A methionine on one helix of the small ribosomal subunit protein bS20 from Xanthobacter autotrophicus offers a flexible, nonpolar side chain, and the starting nanobody (VHH) gathers hydrophobic residues around it. Every structure and binding effect described here is predicted by computation, not measured.

Target: MANTPSAKKAVRKIERRTEVNRSRRSRVRTYLRKLEDALTAGDATAATAAFQAAEPEIMRAVTKGVLHKNTASRKVSRLAARVKKLSAA

Starting nanobody: QLQLVESGGGLVQAGGSLRLSCTASGSANLMGWFRQGPGKEREFVASISVTFGSTYYVDSVKGRFTISRDNAKNTLYLQMNSLKSEDTAVYYCVALKYTSDSIEGHWGKGTRVTVSS

Co-folded model of the target and the binder:
Amino acid sequence: MANTPSAKKAVRKIERRTEVNRSRRSRVRTYLRKLEDALTAGDATAATAAFQAAEPEIMRAVTKGVLHKNTASRKVSRLAARVKKLSAA
Amino acid sequence: QLQLVESGGGLVQAGGSLRLSCTASGSANLMGWFRQGPGKEREFVASISVTFGSTYYVDSVKGRFTISRDNAKNTLYLQMNSLKSEDTAVYYCVALKYTSDSIEGHWGKGTRVTVSS
């Protein structure tokens, strides 16, 4: 139980790490939602802008191990292909 | 498998400049630089989209560092100007490749940059 000062400090540190990692995943998912909306609308300019904004967050998430082989990672790879195809048209 | 080879690291005086290079053996979708200073965690420095050319920088290097790419040579550059002692780190080239069902991350071995005062 986290009733001592030292234990309470350790719990706060773990909570901060968990919040940072959740925030990274949430940012990636937010950008992916915007991208899906733009692709559904057929809006190449909006789709390109949404993906460009997502790329630094994708870079950070992958390198921190937060975005790995999972549903979100598969979604990123497939959406990237759709943006590339749409923007090349 | 994608290989990344960095070069250009070295010892430089504060206020000086250095250019890092990273040659990739194959294609990537997103490339960038990370660094790890003494006793610190690896941190993002800059990235460039291979497809769109858009660039991003961590605030501490904005205006001093420039990331660029030579598409014909598959080579990534980081021009570092106005170097500070806080920029001392091992700099890693990183490349992300979007496959059909995942994102592959590839790392170079790193190149050491030491900024002396």

Numbering is sequential along each chain, with no antibody scheme. The methionine is target M59, met by binder L30, F34, F44, V94 and L96. The binder's CDR2 region lies along target T48 to P56, while CDR3 reaches a second helix around target S73 to A80. Each design is built from the best so far, called the reference, and compared with it. The starting nanobody is the first reference.

## Design 1: positions 49 and 103

With S49->D and I103->D, the nanobody is predicted to bind much more weakly. In the reference, binder S49 hydrogen-bonds to target E55, and binder I103 rests against target V62 and V76, with a backbone hydrogen bond to S73. The variant has no reliable pose. One aspartate would face another acid and the other a nonpolar patch, so either could be costly.

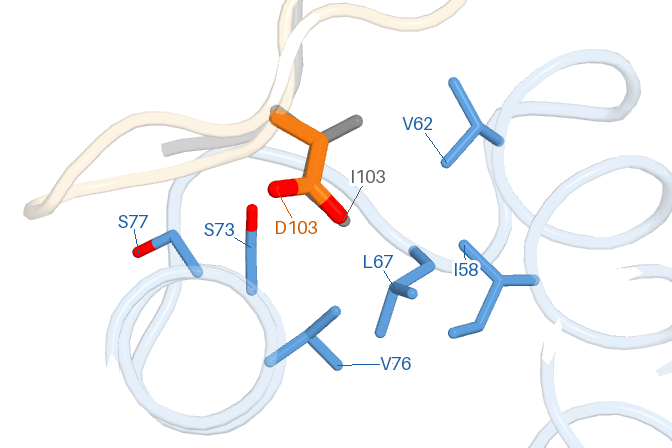
I103->D overlaid on the reference pose near target V62, S73 and V76, with the old side chain gray, the new one orange and target residues blue. Each close-up shows one of several predicted models, with close polar atoms joined by dashes; the text goes by what most predictions agree on, which may be fewer bonds.

## Design 2: positions 98 and 101

Y98->F and D101->N leave predicted binding about the same. Binder F98 keeps the tyrosine's packing against target F51, S77 and A80, suggesting that the ring matters more than the hydroxyl here. Binder D101 lies against target R74, whereas N101 only grazes R74 and R78. Binder S54 also gains a hydrogen bond to target E55. Neither edit is carried forward.

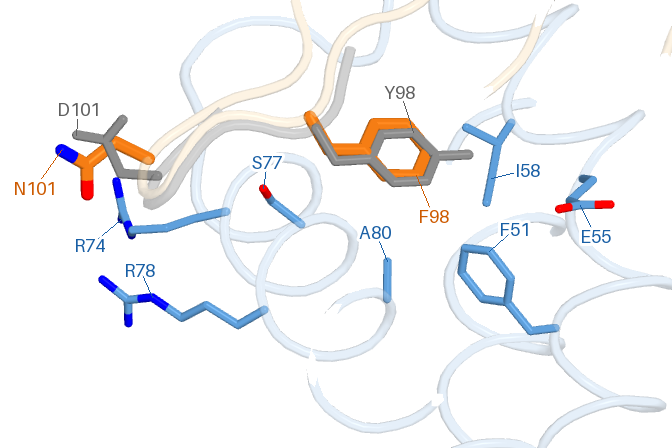
Y98->F and D101->N, with target F51, R74, S77, R78 and A80.

## Design 3: positions 56 and 98

The design carrying Y56->I and Y98->N is predicted to bind far more weakly. Binder Y56 normally covers target Q52 and P56 and hydrogen-bonds to the Q52 backbone, while binder Y98 spans the helices bearing target F51 and A80. The new contacts cannot be placed with confidence. Smaller side chains probably leave gaps, and asparagine is a polar substitute for a ring.

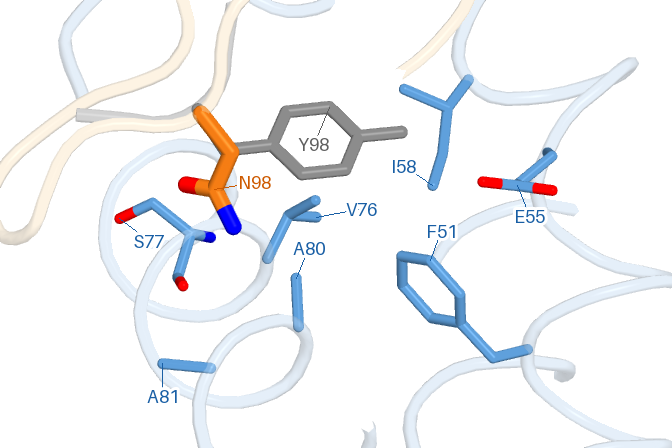
Y98->N overlaid on the reference pose, near target F51, S77 and A80.

## Design 4: positions 100 and 103

S100->T with I103->N gives a nanobody predicted to bind more weakly. Binder S100 only brushes target S77 and R78, while binder I103 covers target V62 and V76. No dependable pose emerges. As in design 1, a polar group replaces isoleucine beside these valines, making position 103 the likelier cause, though it is not tested alone.

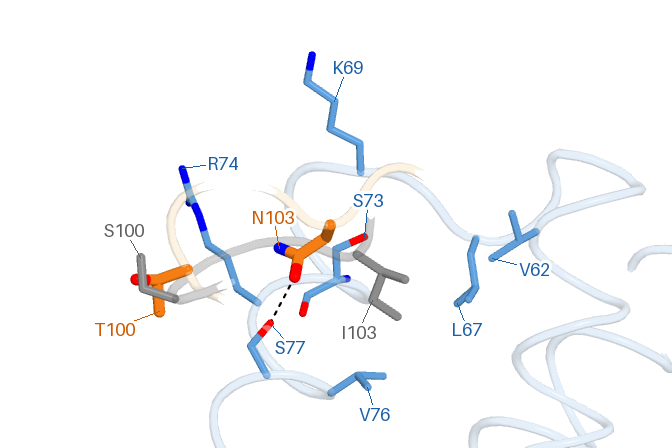
I103->N and S100->T, with target V62, S73, V76 and S77.

## Design 5: positions 30 and 98

After L30->I and Y98->T, the binder is predicted to bind much more weakly. In the reference, binder L30 lies against target E55 and M59. Isoleucine moves the branch closer to the backbone, and threonine at 98 is probably too short to span target F51 and A80. The pose is uncertain, so both effects remain inferences.

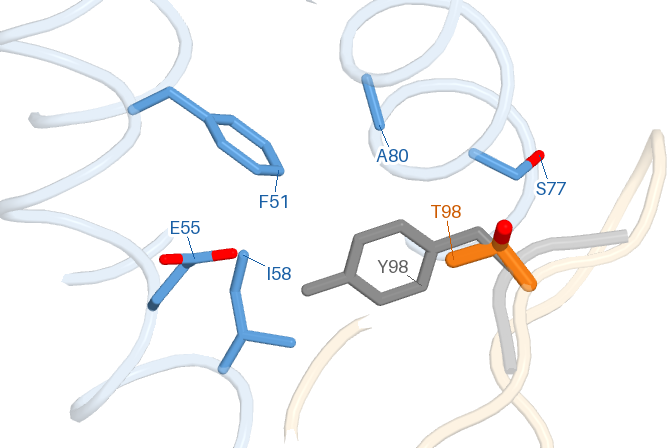
Y98->T superimposed on the reference pose, beside target F51, S77 and A80.

## Design 6: positions 98 and 101

Y98->F now comes with D101->S, and the design is predicted to bind far more weakly. Without a trustworthy pose, the fate of binder D101's contact with target R74 is unknown. This sequence differs from design 2 only at 101, so serine fares much worse than asparagine alongside F98. The contacts do not explain why, since N101 hardly engages the target.

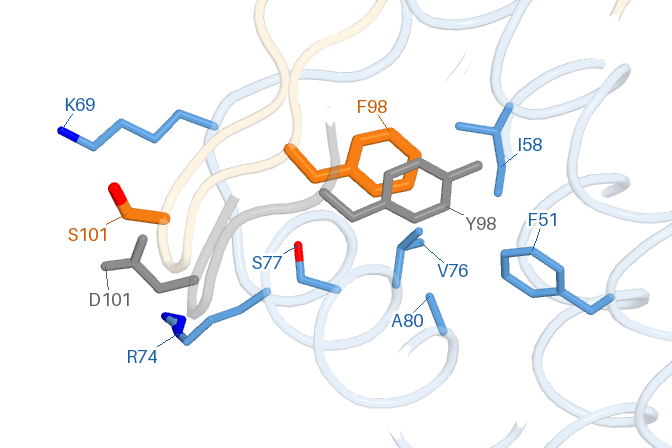
Y98->F and D101->S, with target F51, K69, R74 and S77.

## Design 7: positions 54 and 98

Combining S54->R and Y98->V yields a design predicted to bind much more weakly. Binder S54 sits against target Q52, where a long, charged arginine may be hard to fit. Valine keeps binder position 98 hydrophobic but lacks the reach and flat face of a ring. Neither new side chain can be located reliably.

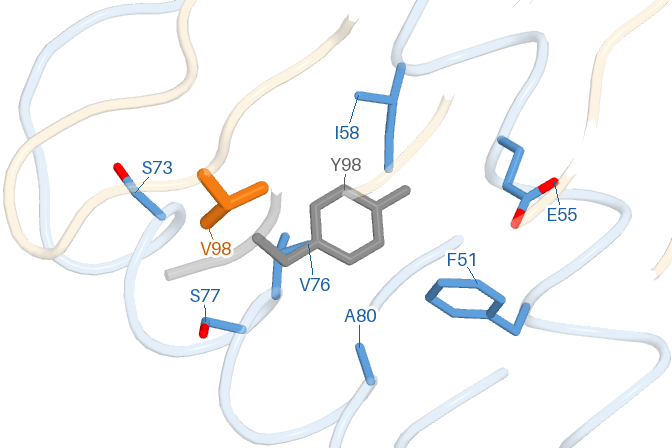
Y98->V among target F51, I58, V76, S77 and A80.

## Design 8: positions 30 and 52

With L30->F and F52->Y, the nanobody is predicted to bind more weakly. Binder F30 keeps target E55 and M59 and adds P56. Binder Y52 retains target T48 and Q52 but gives up the phenylalanine's contacts with F51 and V83. Binder F44 also comes away from target M59. The lost nonpolar packing may outweigh the gain, but neither edit is isolated.

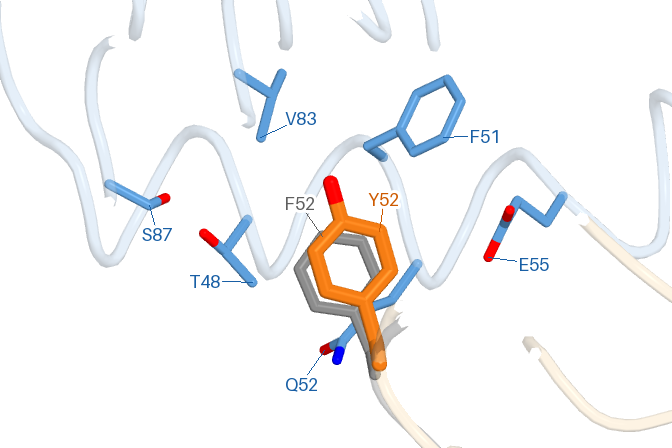
F52->Y, with target T48, F51, Q52 and V83.

## Design 9: positions 96 and 98

The L96->Y and Y98->L design is predicted to bind far more weakly. In the reference, binder L96 fits among target I58, M59 and V62. The exchange preserves the loop's composition, yet no credible pose results. Tyrosine may crowd the space beside target M59, while leucine may underfill the space beside target F51.

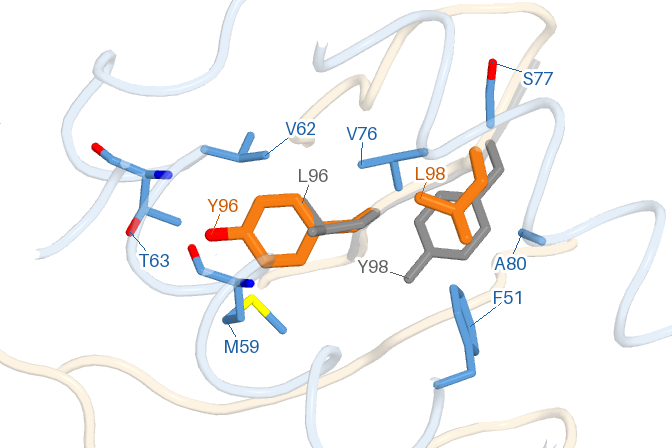
Y98->L and L96->Y overlaid on the reference pose, near target F51, M59, V62 and A80.

## Design 10: positions 56 and 96

Y56->H and L96->F produce a binder predicted to bind more weakly. Its placement is too uncertain to assign contacts. Histidine offers less surface than tyrosine to target Q52 and P56. Phenylalanine, like the tyrosine in design 9, may be too bulky for leucine's place among target I58, M59 and V62.

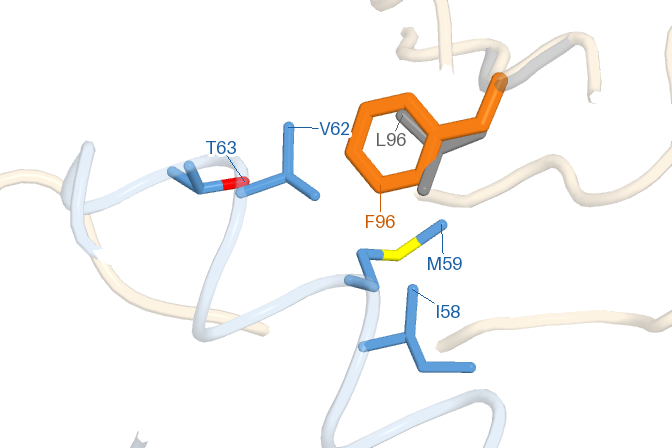
L96->F, with target I58, M59, V62 and T63.

## Design 11: positions 52 and 102

With F52->Y and S102->G, the nanobody is predicted to bind more tightly. Binder Y52 again holds target T48 and Q52 while losing F51 and V83. Binder S102 rests on target K69, whereas G102 only skims S73, R74 and S77.

These contacts alone do not explain the gain. Glycine may let CDR3 settle differently, since in this model binder Y98 hydrogen-bonds to target E55 and binder S100 makes a backbone hydrogen bond to target R78. The credit cannot be divided, and both edits enter the new reference.

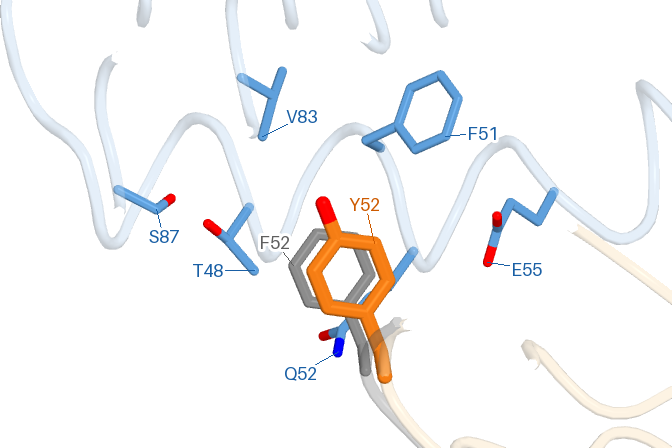
F52->Y beside target T48, F51, Q52 and E55.

## Design 12: positions 29 and 100

Adding N29->K and S100->E gives a design predicted to bind more weakly than the new reference. Binder N29 scarcely meets target E55, and K29 brings a positive charge near target K84, a likely repulsion. Binder E100 loses the backbone hydrogen bond to target R78 and only grazes R74, S77 and R78, forming no salt bridge. Binder Y98 also loses its bond to target E55.

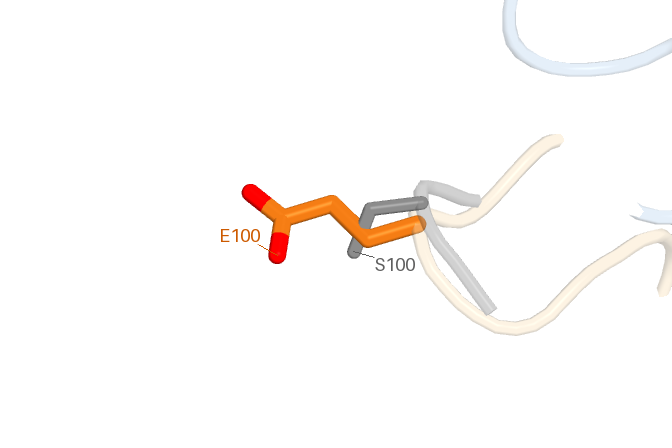
S100->E, with no target residue close enough to be drawn.

## Design 13: positions 52 and 98

After Y52->H and Y98->F, the binder is predicted to bind more weakly. Binder H52 gains a hydrogen bond to target Q52 but leaves T48. Binder F98 keeps the ring's packing but cannot hydrogen-bond to target E55, and binder S49 loses its bond to that glutamate too. Y98->F is tolerated in design 2, whose reference lacks the Y98 bond, so the hydroxyl's value may depend on context, or H52 may be responsible.

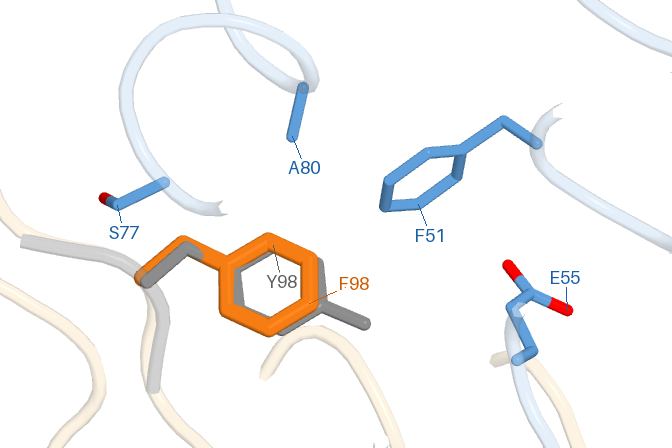
Y98->F, with target F51, E55, S77 and A80.

## Design 14: positions 31 and 98

The design with M31->L and Y98->D is predicted to bind much more weakly. Binder M31 makes only glancing contact with target M59. Aspartate at 98 removes the ring and would put a negative charge near target E55, the tyrosine's hydrogen-bond partner. That seems the larger disruption, although there is no reliable pose to check.

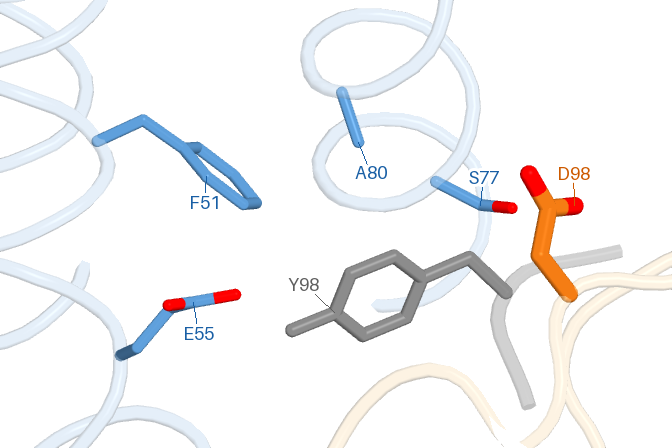
Y98->D superimposed on the reference pose, near target F51, E55, S77 and A80.

## Design 15: positions 94 and 98

V94->R together with Y98->S yields a nanobody predicted to bind far more weakly. Binder V94 belongs to the nonpolar cluster around target M59, where arginine would add both bulk and charge. Serine keeps a hydroxyl at 98 but probably cannot reach target E55 or cover F51. The model settles on no convincing arrangement.

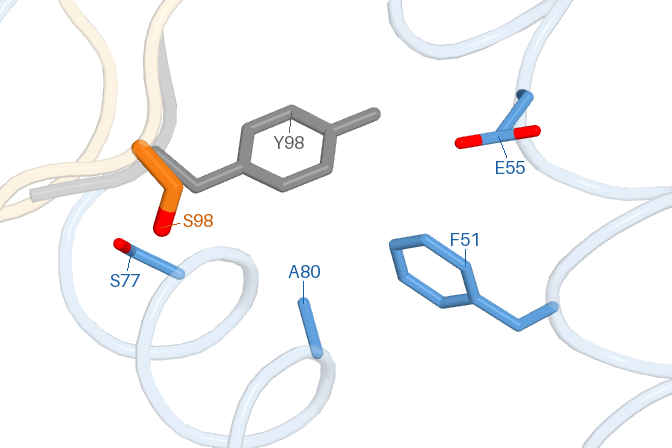
Y98->S overlaid on the reference pose, beside target F51, E55, S77 and A80.

## Design 16: positions 30 and 105

Carrying L30->Y and G105->H, the design is predicted to bind more tightly. Binder Y30 keeps target E55 and M59 and adds P56. Binder H105 lies against target V62 and T63, where glycine makes no steady contact. Binder Y52 picks up target F51, while binder S49 loses its hydrogen bond to target E55.

Broader coverage of this helix plausibly explains the gain. However, binder F30 reaches the same residues in design 8, which is predicted to bind more weakly, so a ring at 30 is no guarantee. Both edits are kept.

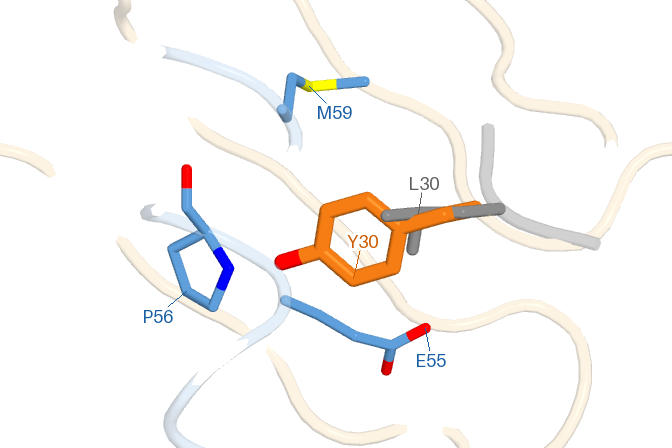
L30->Y, with target E55, P56 and M59.

## The best design

Design 16 ranks highest and is predicted to bind much more tightly than the start. It carries L30->Y, F52->Y, S102->G and G105->H.

Final nanobody: QLQLVESGGGLVQAGGSLRLSCTASGSANYMGWFRQGPGKEREFVASISVTYGSTYYVDSVKGRFTISRDNAKNTLYLQMNSLKSEDTAVYYCVALKYTSDGIEHHWGKGTRVTVSS

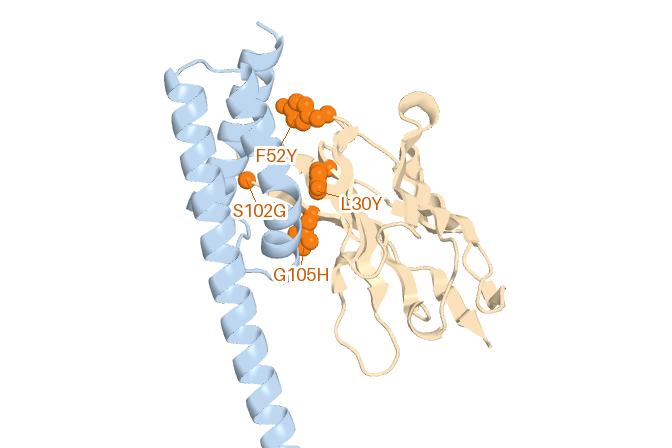
The whole final complex, with the target pale blue, the binder pale orange and side chains that differ from the start as orange spheres.

## What this target wants

The predictions favor broad, largely nonpolar cover around target M59, V62 and T63. Binder Y30, F34, F44, V94 and L96 surround the methionine, and H105 and W107 extend the surface over target T63. Aliphatic side chains appear to suit binder positions 94, 96 and 103, with I103 facing target V62 and V76.

At binder position 98 they favor an aromatic ring against target F51, S77 and A80, preferably tyrosine, which can also hydrogen-bond to target E55. Every design without that ring is predicted to bind far more weakly, though each carries a second edit. Binder Y52 and Y56 cover the stretch from target T48 to P56, and backbone hydrogen bonds tie CDR3 to target S73, S77 and R78. The favorable binder edits are supported only as pairs: Y52 with G102, and Y30 with H105.

With the same caution about paired edits, the predictions argue against polar or charged binder residues at 94 and 103, rings at 96, and serine at 101 alongside F98. They also disfavor acids near target E55 and positive charge near target K84.